Client: The target is the Vibrio phosphorelay protein LuxU: MKAVVNTDKIDELSRDIGEENLPMLFSIFIGELVDYAEALANGPTEQSEAEEQLKAISHSLKSSAASFGAERLCEFATRLDARYKTGEPINTDENRETMITCLHITKDEFIKLTE

The starting binder is a nanobody, numbered sequentially along its chain: EVQLVESGGRLVRTGGSLRLSCAASGLSPNVALMSWFRQAPGKEREVVADIFEVDGSTWHADFVKGRFTISRDNAKNTVYLQMNSLKPEDTAVYYCARYVTIRGVYQTHWGQGTQVTVSS

Predicted starting complex, target first:
């Protein structure tokens, strides 16, 4: 699935940290994706807490997904982060389900890269 | 039961245009996004474009940006891929896919594919 992962970004990582360290970084990123998907699925029911959770995850993923070349995840996380910064409430059932879906898609793609 | 049926693939000349359709039938589950993929002979399947159900926003792979446009018609439950300035390297079977998450359980539904062939 070539277009889901920007290989120029993977090449940058490889040059910055050494190719032998990529499996460890992929493992850490996969773990982050799993943890975020579980947190969103089992997250707080109180609206203000759920809002803060989704905001924090979106902001973090904007950076980490960009670094790993996970473009679809990065695109959605960036849009949610931008909407929050303009004062738009972002915690809706639709946004949560979309983020969970993007997290699973990206996790599956990076697992294939480590096989 | 939901079925995805692609249509519109055919032989066209280099520089030509084509519109692919992906129709969903039956009851719709919660859909997060729909995508177009393609698979050329001997190559891995690759994502071409996405459309997000939540806000209608789109993403296009760099190799088709400016030439292909994903869109939808919610009234017809149909997603389109408008393909312009076609090149021989666009020759592939094109698939649509639907992604849903139900109570945290992720599922992917695939269509059967439609063949696009671009001649010199």
């Amino acid at each position: 699935m070539k277009a889901v992962v920007n290989t120029d970004k993977i090449d940058e990582l490889s040059r910055d940290i050494g190719e032998e360290n990529l499996p460890m970084l992929f493992s850490i990123f996969i773990g982050e994706l799993v943890d975020y998907a579980e947190a969103l699925a089992n997250g707080p029911t109180e609206q203000s807490e759920a809002e803060e959770q989704l905001k924090a995850i979106s902001h973090s993923l904007k950076s980490s997904a960009a670094s790993f070349g996970a473009e679809r995840l990065c695109e959605f996380a960036t849009r949610l982060d931008a909407r929050y910064k303009t004062g738009e409430p972002i915690n809706t059932d639709e946004n949560r389900e979309t983020m969970i879906t993007c997290l699973h898609i990206t996790k599956d793609e990076f697992i294939k890269l480590t096989e | 039961e939901v079925q995805l049926v692609e249509s519109g693939g055919r032989l066209v000349r280099t520089g030509g245009s084509l519109r692919l359709s992906c129709a969903a039938s039956g009851l719709s589950p919660n859909v997060a996004l729909m995508s177009w993929f393609r698979q050329a002979p001997g190559k891995e399947r690759e994502v071409v474009a996405d459309i997000f159900e939540v806000d209608g926003s789109t993403w296009h792979a760099d190799f088709v940006k400016g030439r292909f446009t994903i869109s939808r018609d919610n009234a017809k439950n149909t997603v389109y891929l408008q393909m312009n300035s076609l090149k021989p390297e666009d020759t592939a079977v094109y698939y649509c896919a639907r992604y849903v998450t139900i109570r945290g359980v992720y599922q992917t539904h695939w269509g059967q594919g439609t063949q696009v062939t671009v001649s010199s």

Where does it sit?

Consultant: On a mostly helical face of LuxU, where Phe76, Thr98, Thr101, Cys102 and Ile105 offer uncharged surface among basic Arg72, Arg79 and Arg83 and acidic Glu94 and Glu97. The nanobody's framework also meets the target's N-terminus. Every structure here, and every verdict on whether binding rises, falls or holds, is computed rather than measured.

Client: What happens with valine in place of the binder's Phe52?

Consultant: It underperforms the start in silico. This CDR2 ring lies against the target's Phe76, Thr98 and Cys102, whereas valine only grazes Arg72 and Thr98. The binder shifts and loses framework contacts, suggesting that valine is too small for the space.

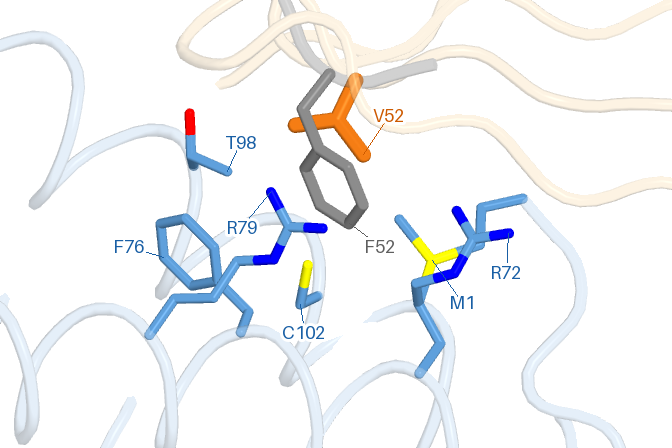
Valine (orange) in place of Phe52 (gray), with target Phe76, Thr98 and Cys102 in blue. The close-ups each come from a single predicted structure, whose polar contacts are dashed; some don't hold up in repeat predictions, and the text doesn't count them.

Client: And tyrosine in place of Asp50?

Consultant: That design underperforms by a wide margin. Asp50, in CDR2, forms a salt bridge with the target's Arg72. Tyrosine removes the charge and adds bulk, either of which could hurt, but no reliable pose emerges.

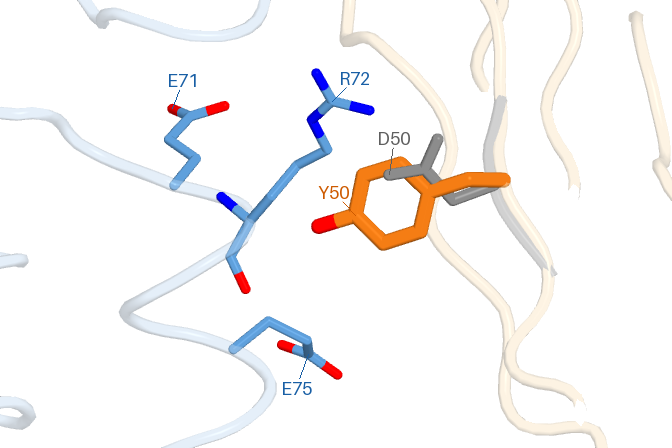
Tyrosine in place of Asp50, overlaid on the earlier pose near target Glu71, Arg72 and Glu75.

Client: What about isoleucine in place of Asp50, tyrosine in place of Phe52 and leucine in place of Gly104?

Consultant: Together they underperform heavily, and the binder cannot be placed with confidence. Isoleucine cannot pair with target Arg72, and tyrosine adds a hydroxyl to a packed ring. Gly104 in CDR3 has no stable contact to lose. The blame cannot be divided.

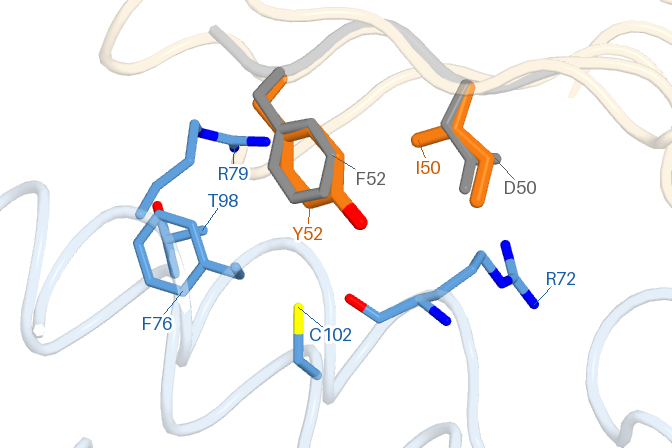
Tyrosine in place of Phe52 and isoleucine in place of Asp50, overlaid on the earlier pose near target Arg72 and Phe76.

Client: Arginine in place of the binder's Thr101?

Consultant: It ties with the incumbent, our best design so far and still the start. This CDR3 position trades a hydrogen bond to the target's own Thr101 for a salt bridge with its Glu97, while binder Asp55 loses its bridge to target Arg79. Gains and losses may cancel.

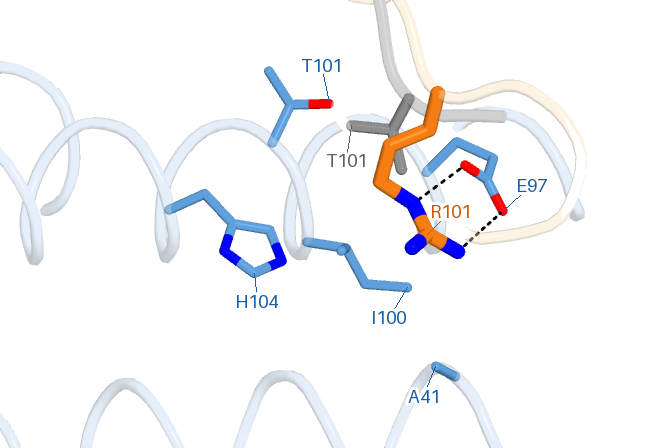
Arginine in place of binder Thr101, with target Glu97 and Thr101.

Client: Suppose we have alanine in place of Phe52, alanine in place of Thr58 and aspartate in place of Tyr106.

Consultant: This underperforms severely in silico, with no dependable pose. Two rings disappear, one from the target's Phe76 patch and one from its His104, while Thr58 only brushes target Glu75. Lost aromatic packing is a plausible cause, though no replacement is isolated.

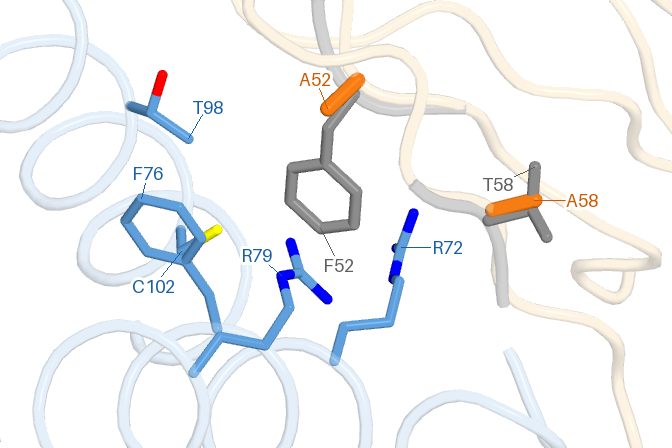
Alanines in place of Phe52 and Thr58, overlaid on the earlier pose near target Arg72, Phe76 and Thr98.

Client: How does glutamate in place of Asp55 fare?

Consultant: It underperforms the incumbent. Asp55 in CDR2 bridges to the target's Arg79 and Arg83. Glutamate keeps the charge but is one carbon longer, which may fit poorly in this design. Its pose is too uncertain to tell.

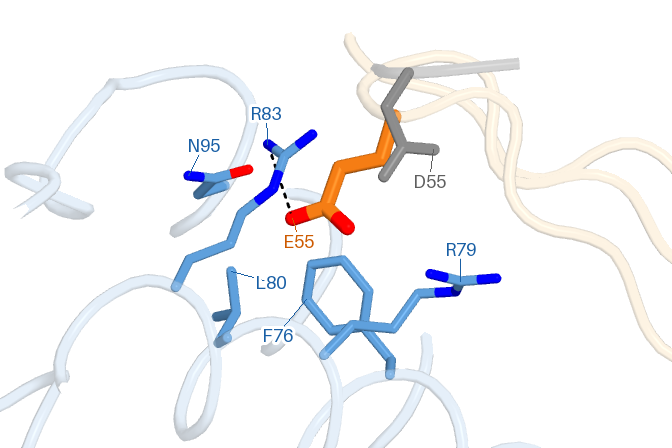
Glutamate in place of Asp55, with target Phe76, Arg79 and Arg83.

Client: Lysine in place of Asp50?

Consultant: The incumbent far outperforms it. There is no trustworthy pose, but lysine would put a positive charge where aspartate pairs with target Arg72. Since neutral tyrosine also fares badly, the acid itself probably matters.

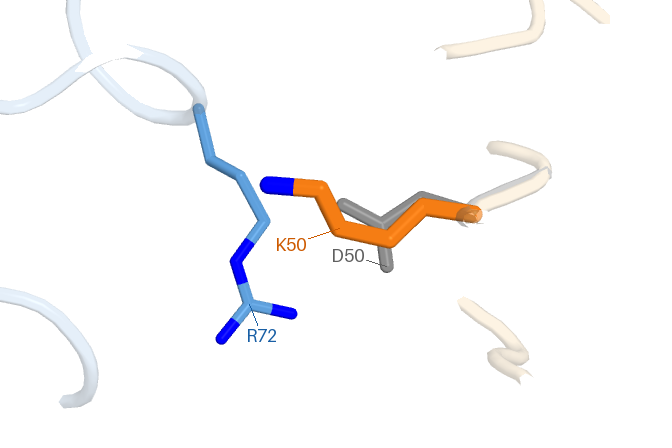
Lysine in place of Asp50, overlaid on the earlier pose beside target Arg72.

Client: What does histidine in place of Val54 do?

Consultant: It performs about the same. This CDR2 valine rests against the target's Phe76 and Glu94. Histidine keeps only Glu94, while binder Tyr99 gains a hydrogen bond to target Arg72, perhaps compensating. Valine stays.

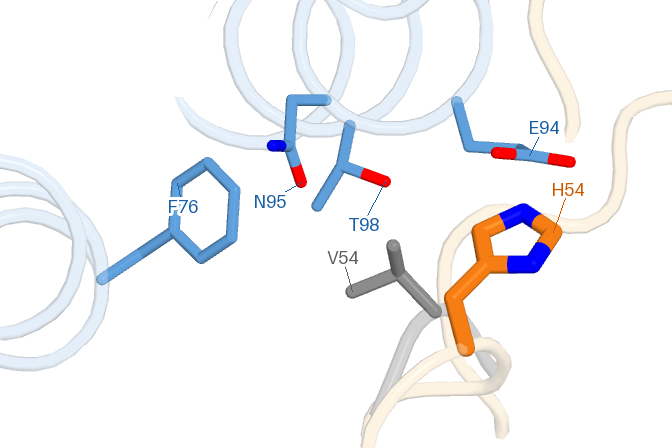
Histidine in place of Val54, with target Phe76 and Glu94.

Client: And arginine in place of Ile102?

Consultant: It outperforms the start in silico by a large margin and becomes the incumbent. The CDR3 isoleucine has no consistent contact, and arginine only just reaches target Glu97. Elsewhere, binder Ser35 and Tyr99 gain hydrogen bonds to target Arg72, while Asp55 and Ser57 lose their polar links to target Arg79. A positive charge near an acid may help, but these contacts do not explain so large a gain.

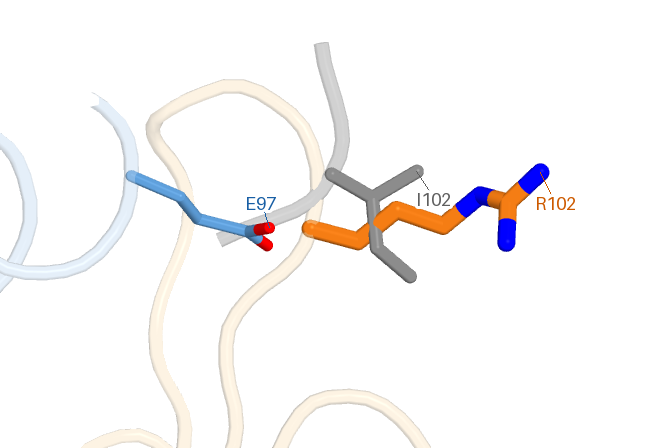
Arginine in place of Ile102, with target Glu97.

Client: How about arginine in place of Leu33, threonine in place of Phe52 and lysine in place of Arg102?

Consultant: The combination greatly underperforms and yields no convincing pose. Leu33 in CDR1 lightly touches the target's Arg72 and Ile105, so arginine there could meet repulsion. The Phe52 ring is also gone, although lysine preserves Arg102's charge. Any of them could contribute.

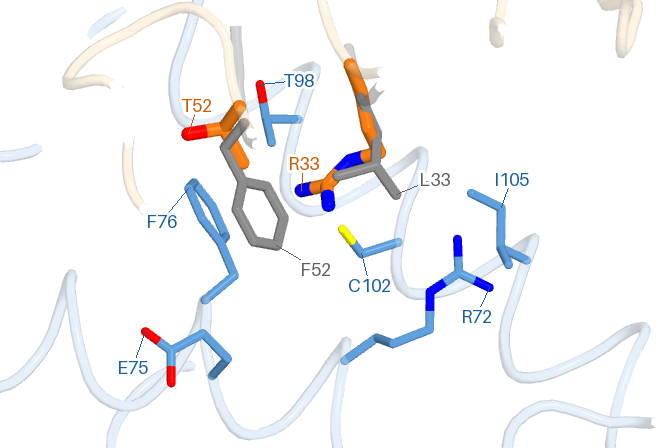
Arginine in place of Leu33 and threonine in place of Phe52, overlaid on the earlier pose near target Arg72, Phe76 and Ile105.

Client: Glutamine in place of Val54?

Consultant: That one underperforms. Glutamine retains the target's Phe76 and Glu94 and adds Asn95. Binder Ser57 regains its hydrogen bond to target Arg79, while Ser35 loses its bond to target Arg72. The contacts offer no clear cause, and touching more residues is evidently no guarantee.

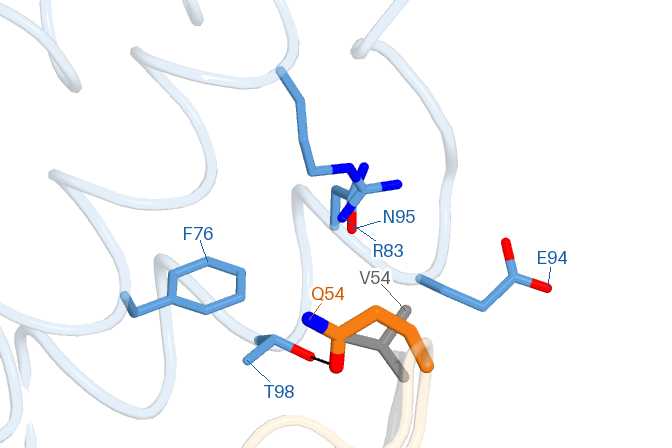
Glutamine in place of Val54, with target Phe76, Glu94 and Asn95.

Client: What of glutamine in place of Ala32, tyrosine in place of Leu33 and alanine in place of Asp55?

Consultant: In silico, the design underperforms sharply. Gln32 extends from target Thr101 to Glu97 and Thr98, and Tyr33 leans on target Ile105, but Ala55 gives up the bridge to target Arg83. The binder moves, losing framework contacts with the target's Met1 and Lys2. Added CDR1 bulk, lost charge or both may be responsible.

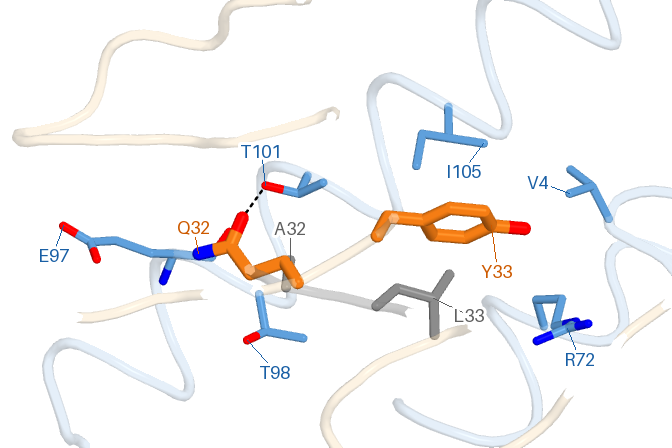
Glutamine in place of Ala32 and tyrosine in place of Leu33, with target Glu97, Thr98, Thr101 and Ile105.

Client: Isoleucine in place of Leu33?

Consultant: This outperforms the incumbent and is carried forward with Arg102. Where leucine skims the surface, isoleucine settles against the target's Thr98 and Thr101. Binder Val54 also reaches target Thr98 and Asp55 recovers its bridge to target Arg79, though some other contacts lapse. The two side chains are isomers, so branching nearer the backbone probably fits this helix better.

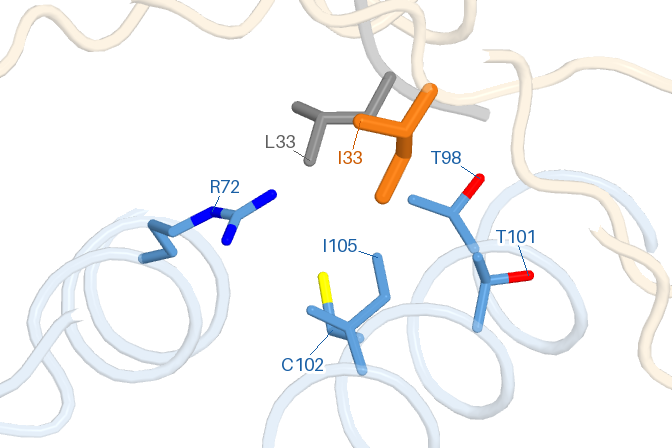
Isoleucine in place of Leu33, with target Thr98, Thr101 and Ile105.

Client: Take proline in place of Val31, glycine in place of Ser57 and glutamate in place of Thr108.

Consultant: The set outperforms in silico, so all three join the incumbent. Pro31 keeps valine's contact with target Glu94 and may stiffen CDR1. Gly57 gives up a hydrogen bond to target Arg79, and Glu108, at a previously unengaged CDR3 position, sits near the like-charged target Asp108. Meanwhile binder Ile33 gains target Cys102, and Val54 gains target Asn95. Better packing may outweigh the apparent costs, but no single replacement can take the credit.

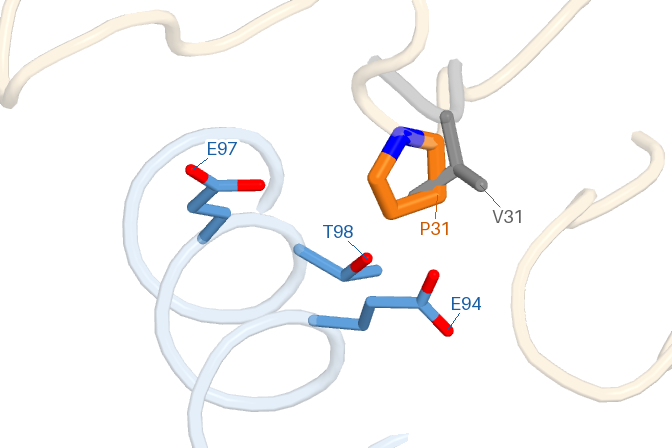
Proline in place of Val31, with target Glu94, Glu97 and Thr98.

Client: What happens with leucine in place of Tyr106?

Consultant: The design draws level, and tyrosine stays. The CDR3 ring covers the target's Thr101, His104 and Ile105. Leucine still covers His104 and Ile105, so a sizeable nonpolar side chain seems sufficient.

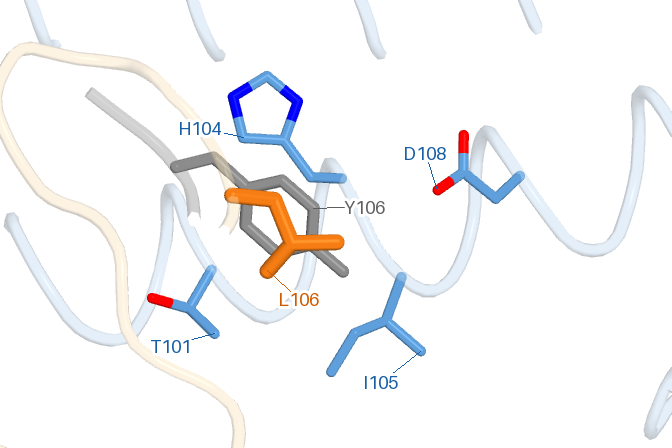
Leucine in place of Tyr106, with target Thr101, His104 and Ile105.

Client: And glutamate in place of Asp55, on this incumbent?

Consultant: Here it makes no appreciable difference and is not kept. Both acids bridge to target Arg79, and glutamate also touches target Phe76. Aspartate in this design lacks the start's bridge to target Arg83, which may be why extra length is tolerated here and costly there.

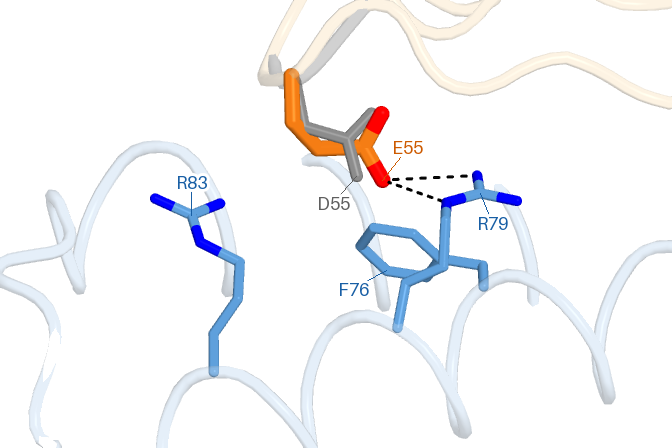
Glutamate in place of Asp55, beside target Phe76, Arg79 and Arg83.

Client: Glutamine in place of Trp59, glutamine in place of Val100 and valine in place of the binder's Thr101?

Consultant: They roughly match the incumbent, which stands. Trp59 in CDR2 lies on the target's Val4 and Arg72, whereas glutamine meets its Met1 and Glu75 and hydrogen-bonds to its Arg79. Binder position 100 remains marginal. Val101 loses threonine's side-chain hydrogen bonds but keeps the backbone bond to target Thr101. These exchanges may offset one another.

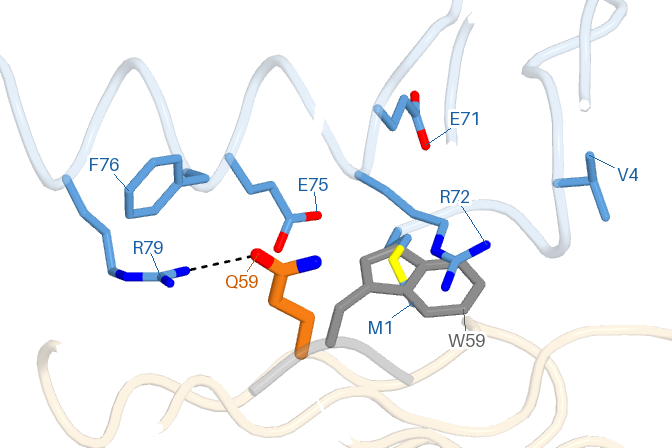
Glutamine in place of Trp59, with target Met1, Val4, Arg72, Glu75 and Arg79.

Client: Phenylalanine in place of Tyr99?

Consultant: Performance in silico is essentially unchanged, so tyrosine remains. Either ring at this CDR3 position rests on target Ile105, suggesting that the hydroxyl adds little here.

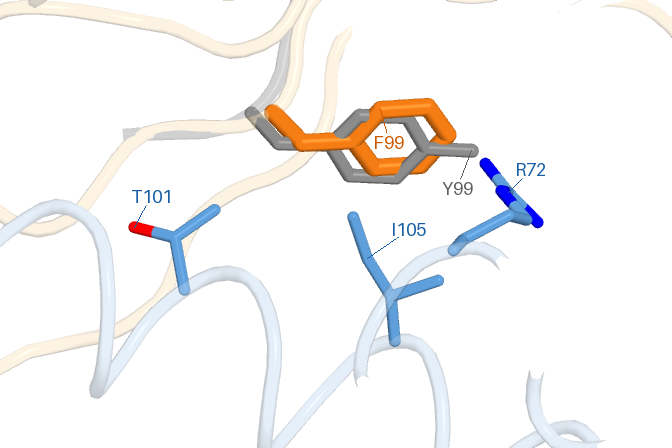
Phenylalanine in place of Tyr99, with target Arg72, Thr101 and Ile105.

Client: Which design is best overall?

Consultant: The one carrying Pro31, Ile33, Gly57, Arg102 and Glu108. It far outperforms the start in silico, and its interface is predicted with confidence. Its sequence is: EVQLVESGGRLVRTGGSLRLSCAASGLSPNPAIMSWFRQAPGKEREVVADIFEVDGGTWHADFVKGRFTISRDNAKNTVYLQMNSLKPEDTAVYYCARYVTRRGVYQEHWGQGTQVTVSS

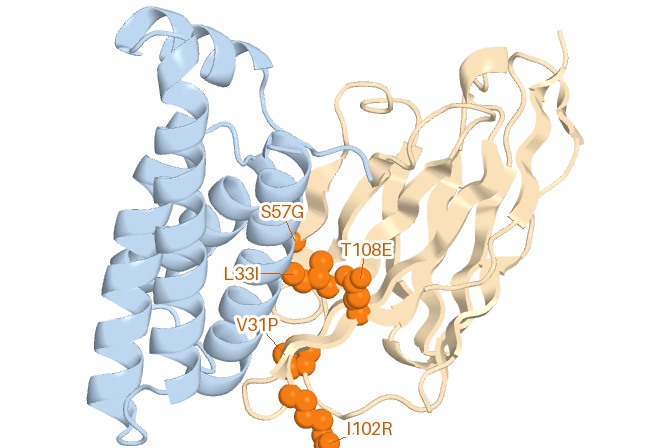
The final complex, with the target pale blue, the binder pale orange and side chains that differ from the start as orange spheres.

Client: So what does this target want from a binder?

Consultant: The predictions favor an acid at binder position 50, facing target Arg72, and phenylalanine at 52, against target Phe76, Thr98 and Cys102. Around these they favor branched nonpolar side chains, Ile33 and Val54. Arginine at 102, near target Glu97, brings the largest modelled gain, for unclear reasons. Pro31, Gly57 and Glu108 are supported only as a group.

Aspartate is the safer acid at 55, opposite target Arg79, because glutamate's effect depends on the surrounding design. There is more freedom near the target's His104 and Ile105, where binder position 99 accepts phenylalanine and 106 accepts leucine. The predictions argue against removing or reversing the charge at 50, shrinking the side chain at 52 and putting glutamine at 54. Arginine and tyrosine at 33 are also suspect, although they appear only in combinations.